The surface covered by the binder ran along an exposed strand edge, with an aromatic patch on a helix to either side. It belonged to a sodium-independent anion transporter from Rhodobacterales, possibly just one domain of it, and the binder was a minibinder of 69 residues. All structures and changes in binding came from computer prediction, with nothing measured at the bench.

The target had this sequence: MQTDPIVLNLRIDQSLYFANAQFLEDYIYDRIVDDTRLKNVVLMCSAVNEIDLSALEALELINIRLKELGITLSLSEVKGPVMDQLDRSHLVEHLTGSIYLSQYDAFRALSQPSVSGVAAQD

The binder began as: QPLRLYVFIVPIPLNEDDDEDDDERFLQYLANMAQSFYYAPGEDPDEEEFDEEFLQEFLEEFLEEYLSQ

Folding the sequences together gives this model.
């Protein structure tokens, strides 16, 4: 009866704006409440072509809330223009996880126990 | 237009199984992605179809990266 921690992977199917970023926020928060095994969230951004300022602020809040709960937030497959917008916010500097070039890179980094924020443990 | 999420969950084994079964973890990851589900706010998820074209293209690219190590 193993209760392994999990990685929640979310593929976002469109650009992020204020209204839909609220839905993303609500979904993530509901999952945290419903599943205490959650240790990592990866947002797969392959279909995200832009993020407006309000959505950037929502991502910053998600990162802070997840950090308070010991949960990392990572992004994958972020397109150049979106990366430029992320750089305008302080999200990249404060992100508890990483921004991966591909979902495969996220798989490699997060599928093993020694990577999920406890790498220095002995 | 409502946001849609493809959601899949991958467990992180807590056992110190240092086994080099990257293939096994990779296959489990693929199985989880193939079982991914689709979520949209305020929508009836039972009526919405699974996006096979996206999943197939993504799985092919994902497999390609794995094999090109």
């Amino acid at each position: 009866m193993q209760t392994d921690p999990i990685v929640l992977n979310l593929r976002i199917d469109q650009s992020l704006y204020f209204a839909n970023a609220q839905f993303l926020e609500d979904y993530i928060y509901d999952r945290i409440v419903d599943d205490t095994r959650l240790k990592n969230v990866v947002l797969m951004c392959s279909a995200v072509n832009e993020i407006d300022l309000s959505a950037l602020e929502a991502l910053e809040l998600i990162n802070i809330r997840l950090k308070e709960l010991g949960i990392t937030l990572s992004l994958s497959e972020v397109k150049g223009p979106v990366m430029d917008q992320l750089d305008r916010s302080h999200l990249v500097e404060h992100l508890t996880g990483s921004i991966y070039l591909s979902q495969y890179d996220a798989f490699r980094a997060l599928s093993q126990p020694s990577v999920s924020g406890v790498a220095a443990q002995d | 237009q409502p946001l849609r999420l493809y959601v899949f969950i991958v467990p992180i084994p807590l056992n110190e199984d240092d086994d080099e079964d990257d293939d096994e973890r990779f296959l489990q990851y693929l199985a989880n992605m193939a079982q991914s589900f689709y979520y949209a706010p305020g929508e009836d998820p039972d009526e919405e179809e699974f996006d096979e074209e996206f999943l197939q293209e993504f799985l092919e690219e994902f497999l390609e990266e794995y094999l090109s190590q």

In the starting model, the binder's first strand paired with the target's edge through backbone hydrogen bonds. Binder Leu3, Leu5 and Val7 covered the patch around target Phe23 and Tyr27, while the binder's helices brought aromatic rings against target Tyr104 and Phe107. Each set of substitutions was made on the best sequence so far, the working design.

The first design changed valine 7 to proline, leucine 14 to proline and phenylalanine 54 to valine. The modelled interaction became far weaker, and the binder could not be placed reliably. Binder Val7 had touched target Leu10 and Tyr27, while the other two had met target Pro5 and Arg11, respectively. Proline lacks a backbone amide hydrogen and could have disrupted the pairing strand at position 7, although any of the three may have contributed.

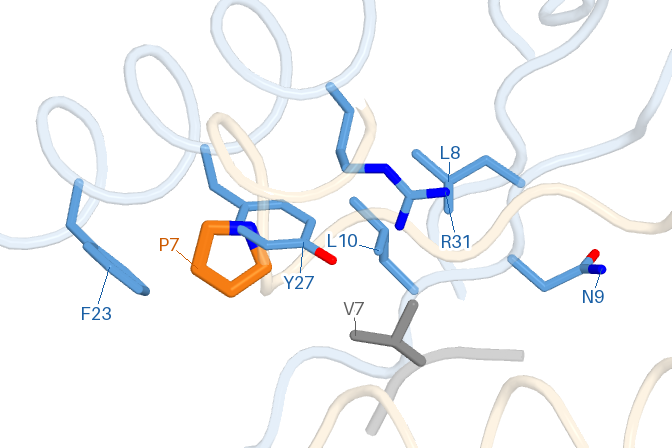
Valine 7 to proline is overlaid on the earlier pose near target Leu10 and Tyr27, with the old side chain gray, the new one orange and target residues blue. The close-ups each come from a single predicted structure, whose polar contacts are dashed; the discussion ignores those that don't recur across predictions.

Next came asparagine 15 to alanine, phenylalanine 54 to isoleucine and tyrosine 66 to phenylalanine. These strengthened the modelled interaction and gave a new working design. In a binder loop, Asn15 had only grazed target Pro113, whereas alanine made a backbone hydrogen bond with target Ser111. Binder Ile54 gave up the contact with target Arg11, and binder Phe66 stayed on target Tyr104. A better anchored loop was a plausible cause, though it was not tested alone.

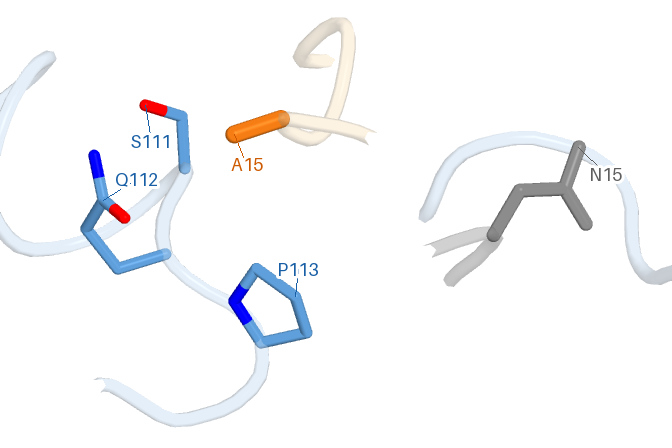
Asparagine 15 to alanine is shown by target Ser111, Gln112 and Pro113, with the old binder overlaid on the new pose.

With leucine 3 to arginine, valine 7 to asparagine and phenylalanine 8 to tryptophan, the predicted interaction weakened greatly, leaving no dependable arrangement of the complex. Binder Leu3 had rested on target Gln14, Asn20 and Phe23, and binder Phe8 on target Asn9 and Met44. Polar groups at positions 3 and 7 probably suited the aromatic patch poorly, and the bulky tryptophan may have added strain.

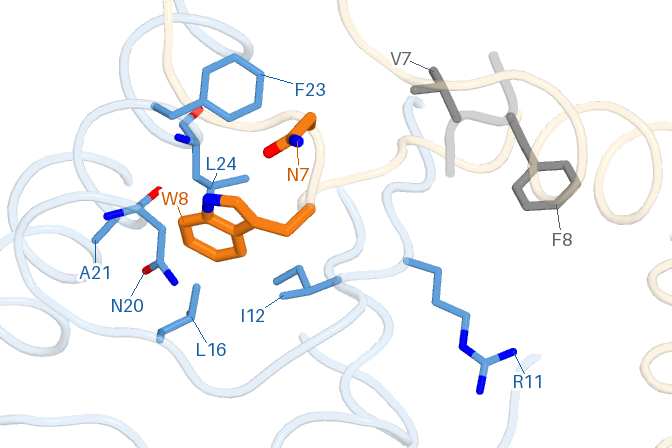
Phenylalanine 8 to tryptophan and valine 7 to asparagine are overlaid on the earlier pose, with target Arg11, Ile12, Phe23 and Leu24 drawn.

Another design combined isoleucine 9 to methionine, proline 41 to aspartate and glutamate 48 to arginine. The modelled interaction grew much stronger, and all three were kept. On the pairing strand, isoleucine had touched only target Leu8, but the longer, flexible methionine also reached target Ile6, Asp35 and Leu38. Binder position 41 still only skimmed target Phe23, and binder Arg48 sat near the like charge of target Arg31. Methionine's reach therefore seemed the likeliest explanation, without being isolated.

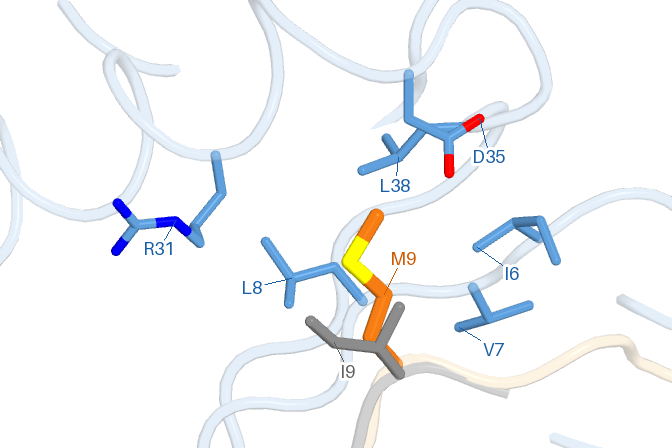
Isoleucine 9 to methionine appears among target Ile6, Leu8, Asp35 and Leu38.

Changing proline 11 to arginine, phenylalanine 26 to valine and glutamate 65 to glutamine made the modelled interaction far weaker. Binder Arg11, at the strand's end, traded target Ile6 for a salt bridge with target Asp4, and binder Gln65 removed a negative charge beside target Glu77. Both looked chemically reasonable. In the binder's first helix, however, Val26 held target Phe107 but no longer reached Tyr104, a loss of aromatic cover that may have mattered in this setting.

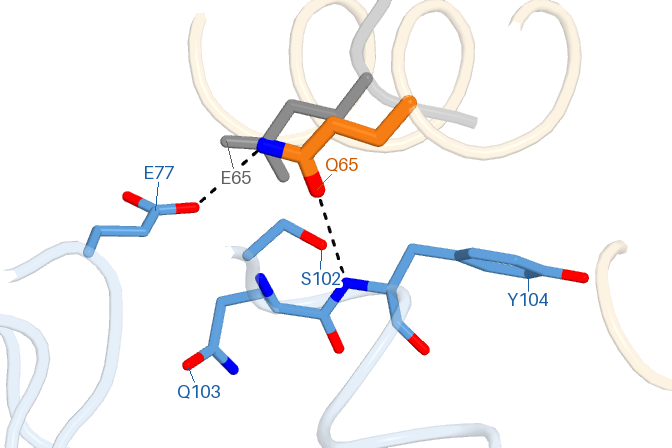
Glutamate 65 to glutamine is drawn beside target Glu77, Ser102, Gln103 and Tyr104.

The following design carried proline 11 to methionine, aspartate 22 to phenylalanine and phenylalanine 62 to tyrosine. Predicted binding fell sharply, and the binder's position became uncertain. Binder Asp22 had formed a salt bridge with target Arg108, which phenylalanine could not replace. Binder Pro11 had lain on target Ile6, and binder Phe62 on target Met44 and Gln103, where an added hydroxyl might have fitted badly. These possible costs could not be separated.

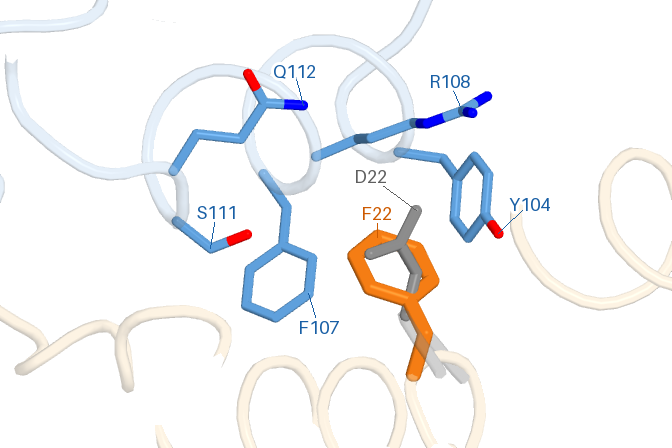
Aspartate 22 to phenylalanine is shown with target Tyr104, Phe107 and Arg108.

Phenylalanine 26 to tyrosine was then tried with glutamate 61 to phenylalanine and phenylalanine 66 to proline. The result was a much weaker modelled interaction. Binder Tyr26 retained target Tyr104 and Phe107 and added Gln103, while binder Phe61 found no lasting partner. Binder Pro66 lost the contact with target Tyr104 and may also have distorted the end of the second helix.

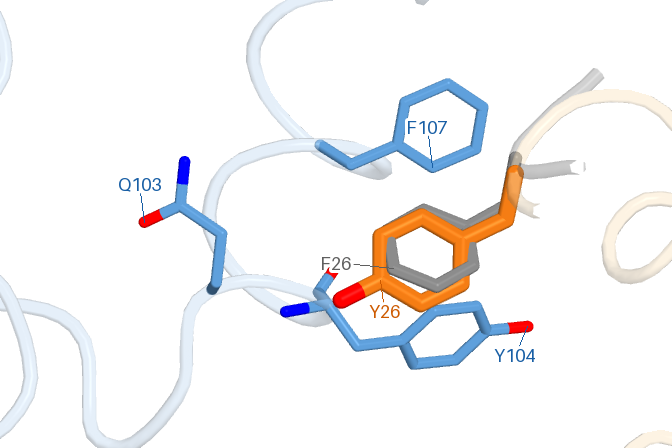
Phenylalanine 26 to tyrosine faces target Gln103, Tyr104 and Phe107.

After arginine 25 to glutamate, alanine 40 to arginine and arginine 48 to lysine, the modelled interaction was weaker. From the binder's first helix, Arg25 had lain against target Phe107 and hydrogen bonded to target Ser111, whereas the shorter glutamate hardly reached the ring. That loss perhaps outweighed the new packing of binder Arg40 on target Phe23 and Tyr27. Binder Lys48 left a positive charge near target Arg31, as before.

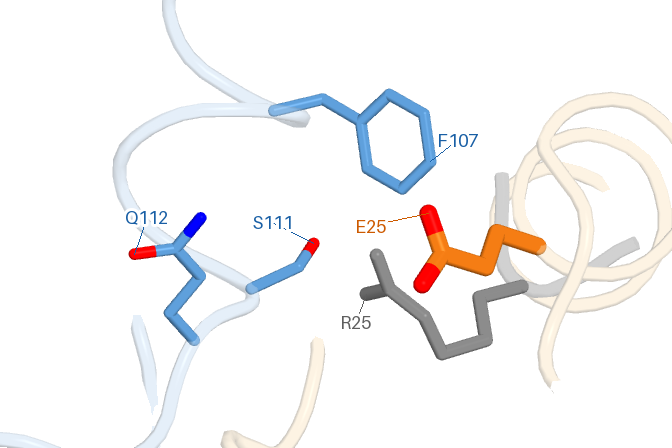
Arginine 25 to glutamate is seen near target Phe107, Ser111 and Gln112.

Proline 11 to arginine and glutamate 65 to glutamine returned as a pair. The modelled interaction was essentially unchanged, so the working design stood. Binder Arg11 again bridged to target Asp4, and binder Gln65 hydrogen bonded to target Glu77, with no evident net benefit. The comparison did single out valine 26 as the damaging member of the earlier trio, in that sequence background.

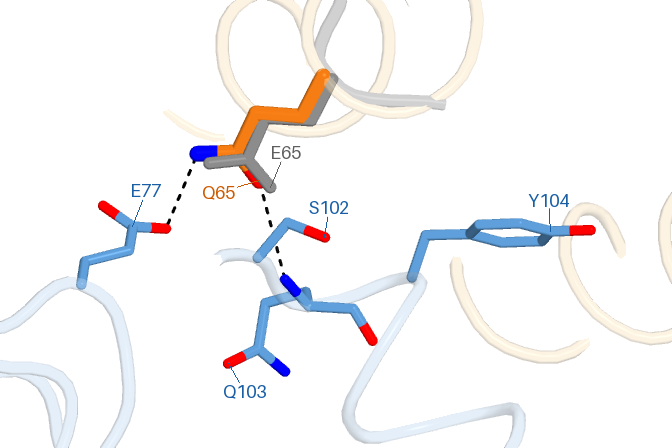
Glutamate 65 to glutamine appears with target Glu77 and Ser102 through Tyr104.

A further design brought phenylalanine 8 to tyrosine, alanine 40 to valine and glycine 42 to glutamate. Its modelled interaction was stronger, and it became the working design. Binder Tyr8 kept its backbone pairing with target Asn9 and exchanged packing on target Met44 for a hydrogen bond to target Gln103. In the binder's second strand and the loop beyond, Val40 and Glu42 settled onto target Tyr27 and Phe23, respectively, probably filling space that alanine and glycine had left open.

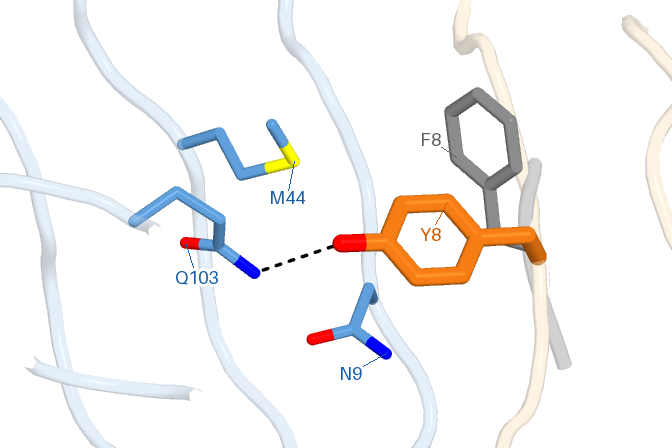
Phenylalanine 8 to tyrosine sits beside target Asn9, Met44 and Gln103.

Two reversions, tyrosine 8 to phenylalanine and phenylalanine 66 to tyrosine, left predicted binding about level and were not adopted. Binder Phe8 regained target Met44 in place of the hydrogen bond, and either ring at position 66 covered target Tyr104. Unless the effects cancelled, neither hydroxyl mattered much, which pointed to positions 40 and 42 for the preceding gain.

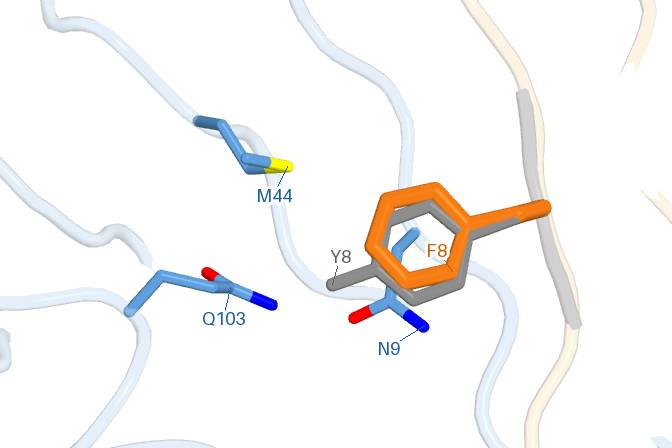
Tyrosine 8 to phenylalanine is shown with target Asn9, Met44 and Gln103.

Proline 11 to arginine was next paired with aspartate 22 to glutamate. The modelled interaction strengthened, and both were carried forward. Binder Asp22 had by then lost steady contact, but the longer glutamate made a salt bridge with target Arg108 and a hydrogen bond to target Tyr104. Binder Arg11 added a salt bridge where proline had merely touched target Asp4, and also reached target Ile6. Since that bridge had appeared before without a gain, glutamate was the likelier contributor.

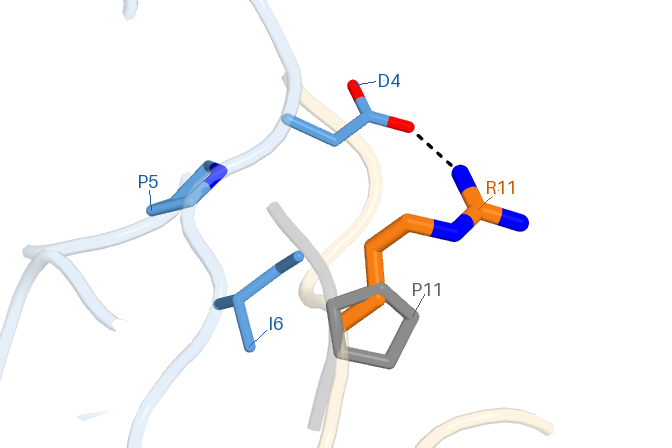
Proline 11 to arginine lies alongside target Asp4, Pro5 and Ile6.

Then came glutamate 42 to glutamine, proline 45 to glycine and phenylalanine 58 to glutamate, which weakened the modelled interaction severely. Binder Gln42 still touched target Phe23 and added Asn20, but binder Gly45 lost proline's contact with that ring and may have loosened the loop. In the binder's second helix, Glu58 replaced aromatic packing on target Arg11 with a salt bridge. The new charge pair apparently could not make up for the nonpolar contacts given away.

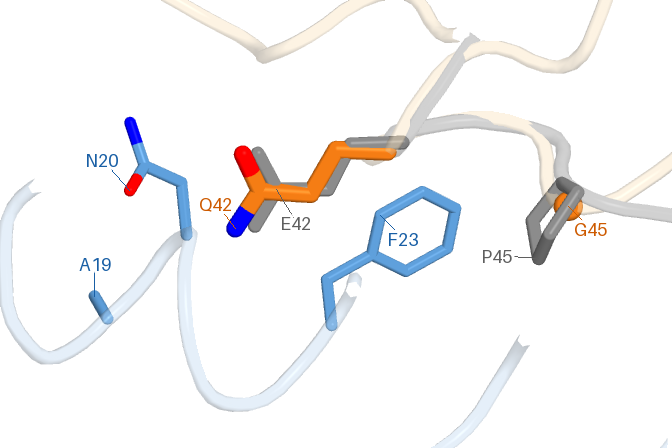
Glutamate 42 to glutamine and proline 45 to glycine are drawn near target Ala19, Asn20 and Phe23.

The next design combined phenylalanine 26 to valine, glutamine 28 to isoleucine and glutamate 65 to glutamine. A stronger modelled interaction made this the working design. Binder Val26 again lost target Tyr104, but now binder Phe62 spread onto target Tyr104 and Phe107, and binder Glu22 also leaned on that tyrosine. These neighbours may explain why a previously harmful valine was accommodated. Binder Gln65 replaced a like-charge encounter with target Glu77 by a hydrogen bond. Position 28 made no stable contact before or after, so contacts could not explain any part it played.

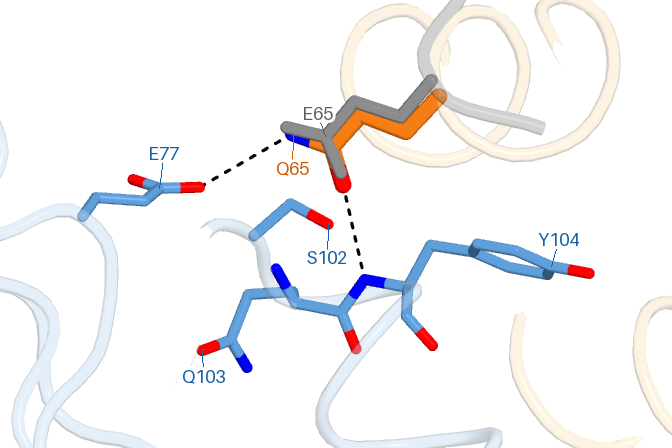
Glutamate 65 to glutamine is pictured among target Glu77, Ser102, Gln103 and Tyr104.

Proline 2 to serine, methionine 9 to arginine and glutamate 49 to proline made little difference to the modelled interaction and were set aside. Binder Arg9 kept target Ile6, lost Leu38 and formed a salt bridge with target Asp35, but the nearby positive charges of target Arg31 and Arg37 may have offset it. Binder Ser2 preserved a backbone hydrogen bond to target Gln14, and loop position 49 stayed out of contact.

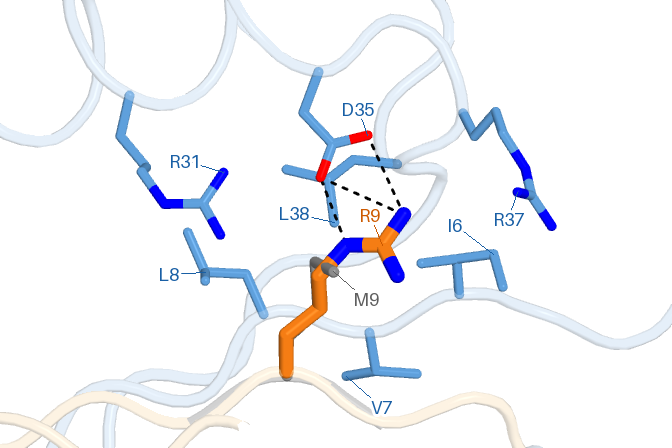
Methionine 9 to arginine is shown with target Ile6, Arg31, Asp35, Arg37 and Leu38.

With glutamine 1 to asparagine, proline 2 to serine and aspartate 19 to glycine, the predicted interaction held steady, and the working design remained. Binder position 1 still just brushed target Gln14, and position 2 bonded to it through the backbone with either side chain. Binder Gly19 lost a marginal contact with target Arg108, and binder Glu22 lost its salt bridge to it, suggesting that this bridge was dispensable.

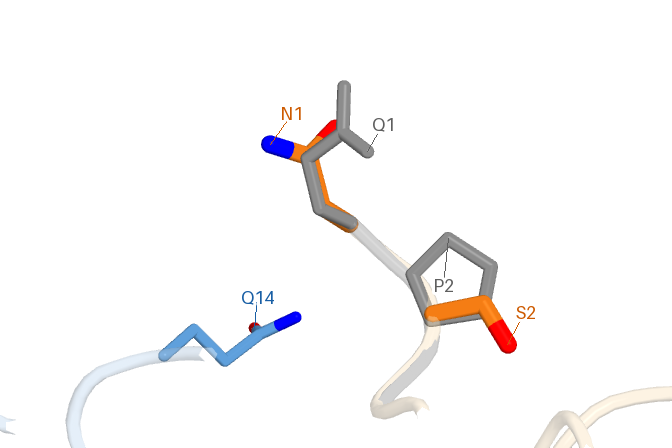
Proline 2 to serine and glutamine 1 to asparagine appear beside target Gln14.

The best design overall was thus the one that introduced binder Val26, Ile28 and Gln65. It also carried Tyr8, Met9, Arg11, Ala15, Glu22, Val40, Asp41, Glu42, Arg48, Ile54 and Phe66, and its confidently modelled interaction was far stronger than that of the starting binder.

Its sequence was: QPLRLYVYMVRIPLAEDDDEDEDERVLIYLANMAQSFYYVDEEDPDEREFDEEILQEFLEEFLEQFLSQ

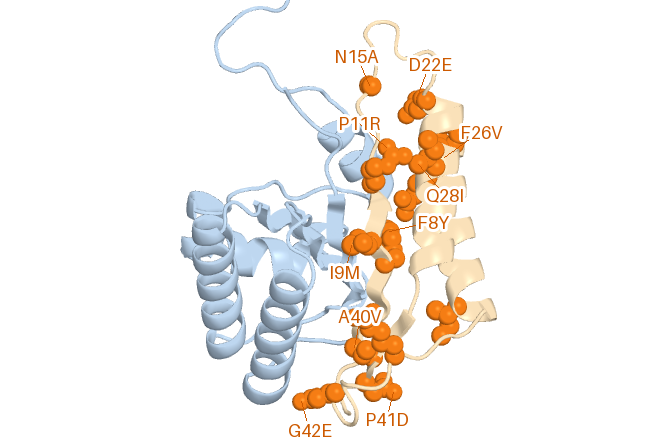
The whole final complex has the target in pale blue, the binder in pale orange and side chains that differ from the start as orange spheres.

Taken together, the predictions favored an intact binder strand, with positions 4, 6, 8 and 10 pairing along the target's edge and the following loop anchored to target Ser111. They favored nonpolar side chains at binder positions 3, 5 and 7 over target Phe23 and Tyr27, supported by binder Val40, Glu42 and Pro45, and a long side chain at position 9 reaching target Ile6. Across the strand, the preferred design put aromatic rings at binder positions 8, 58, 62 and 66, with glutamate at 22, arginine at 25 and glutamine at 65 supplying hydrogen bonds. A small residue at 26 fared well only where neighbours took over the covering of target Tyr104.

Because substitutions came in groups, most single-position preferences remained inferences. Still, the predictions argued against proline in the middle of the pairing strand or in the second helix, polar residues at binder positions 3 and 7, and giving up nonpolar packing in exchange for a salt bridge.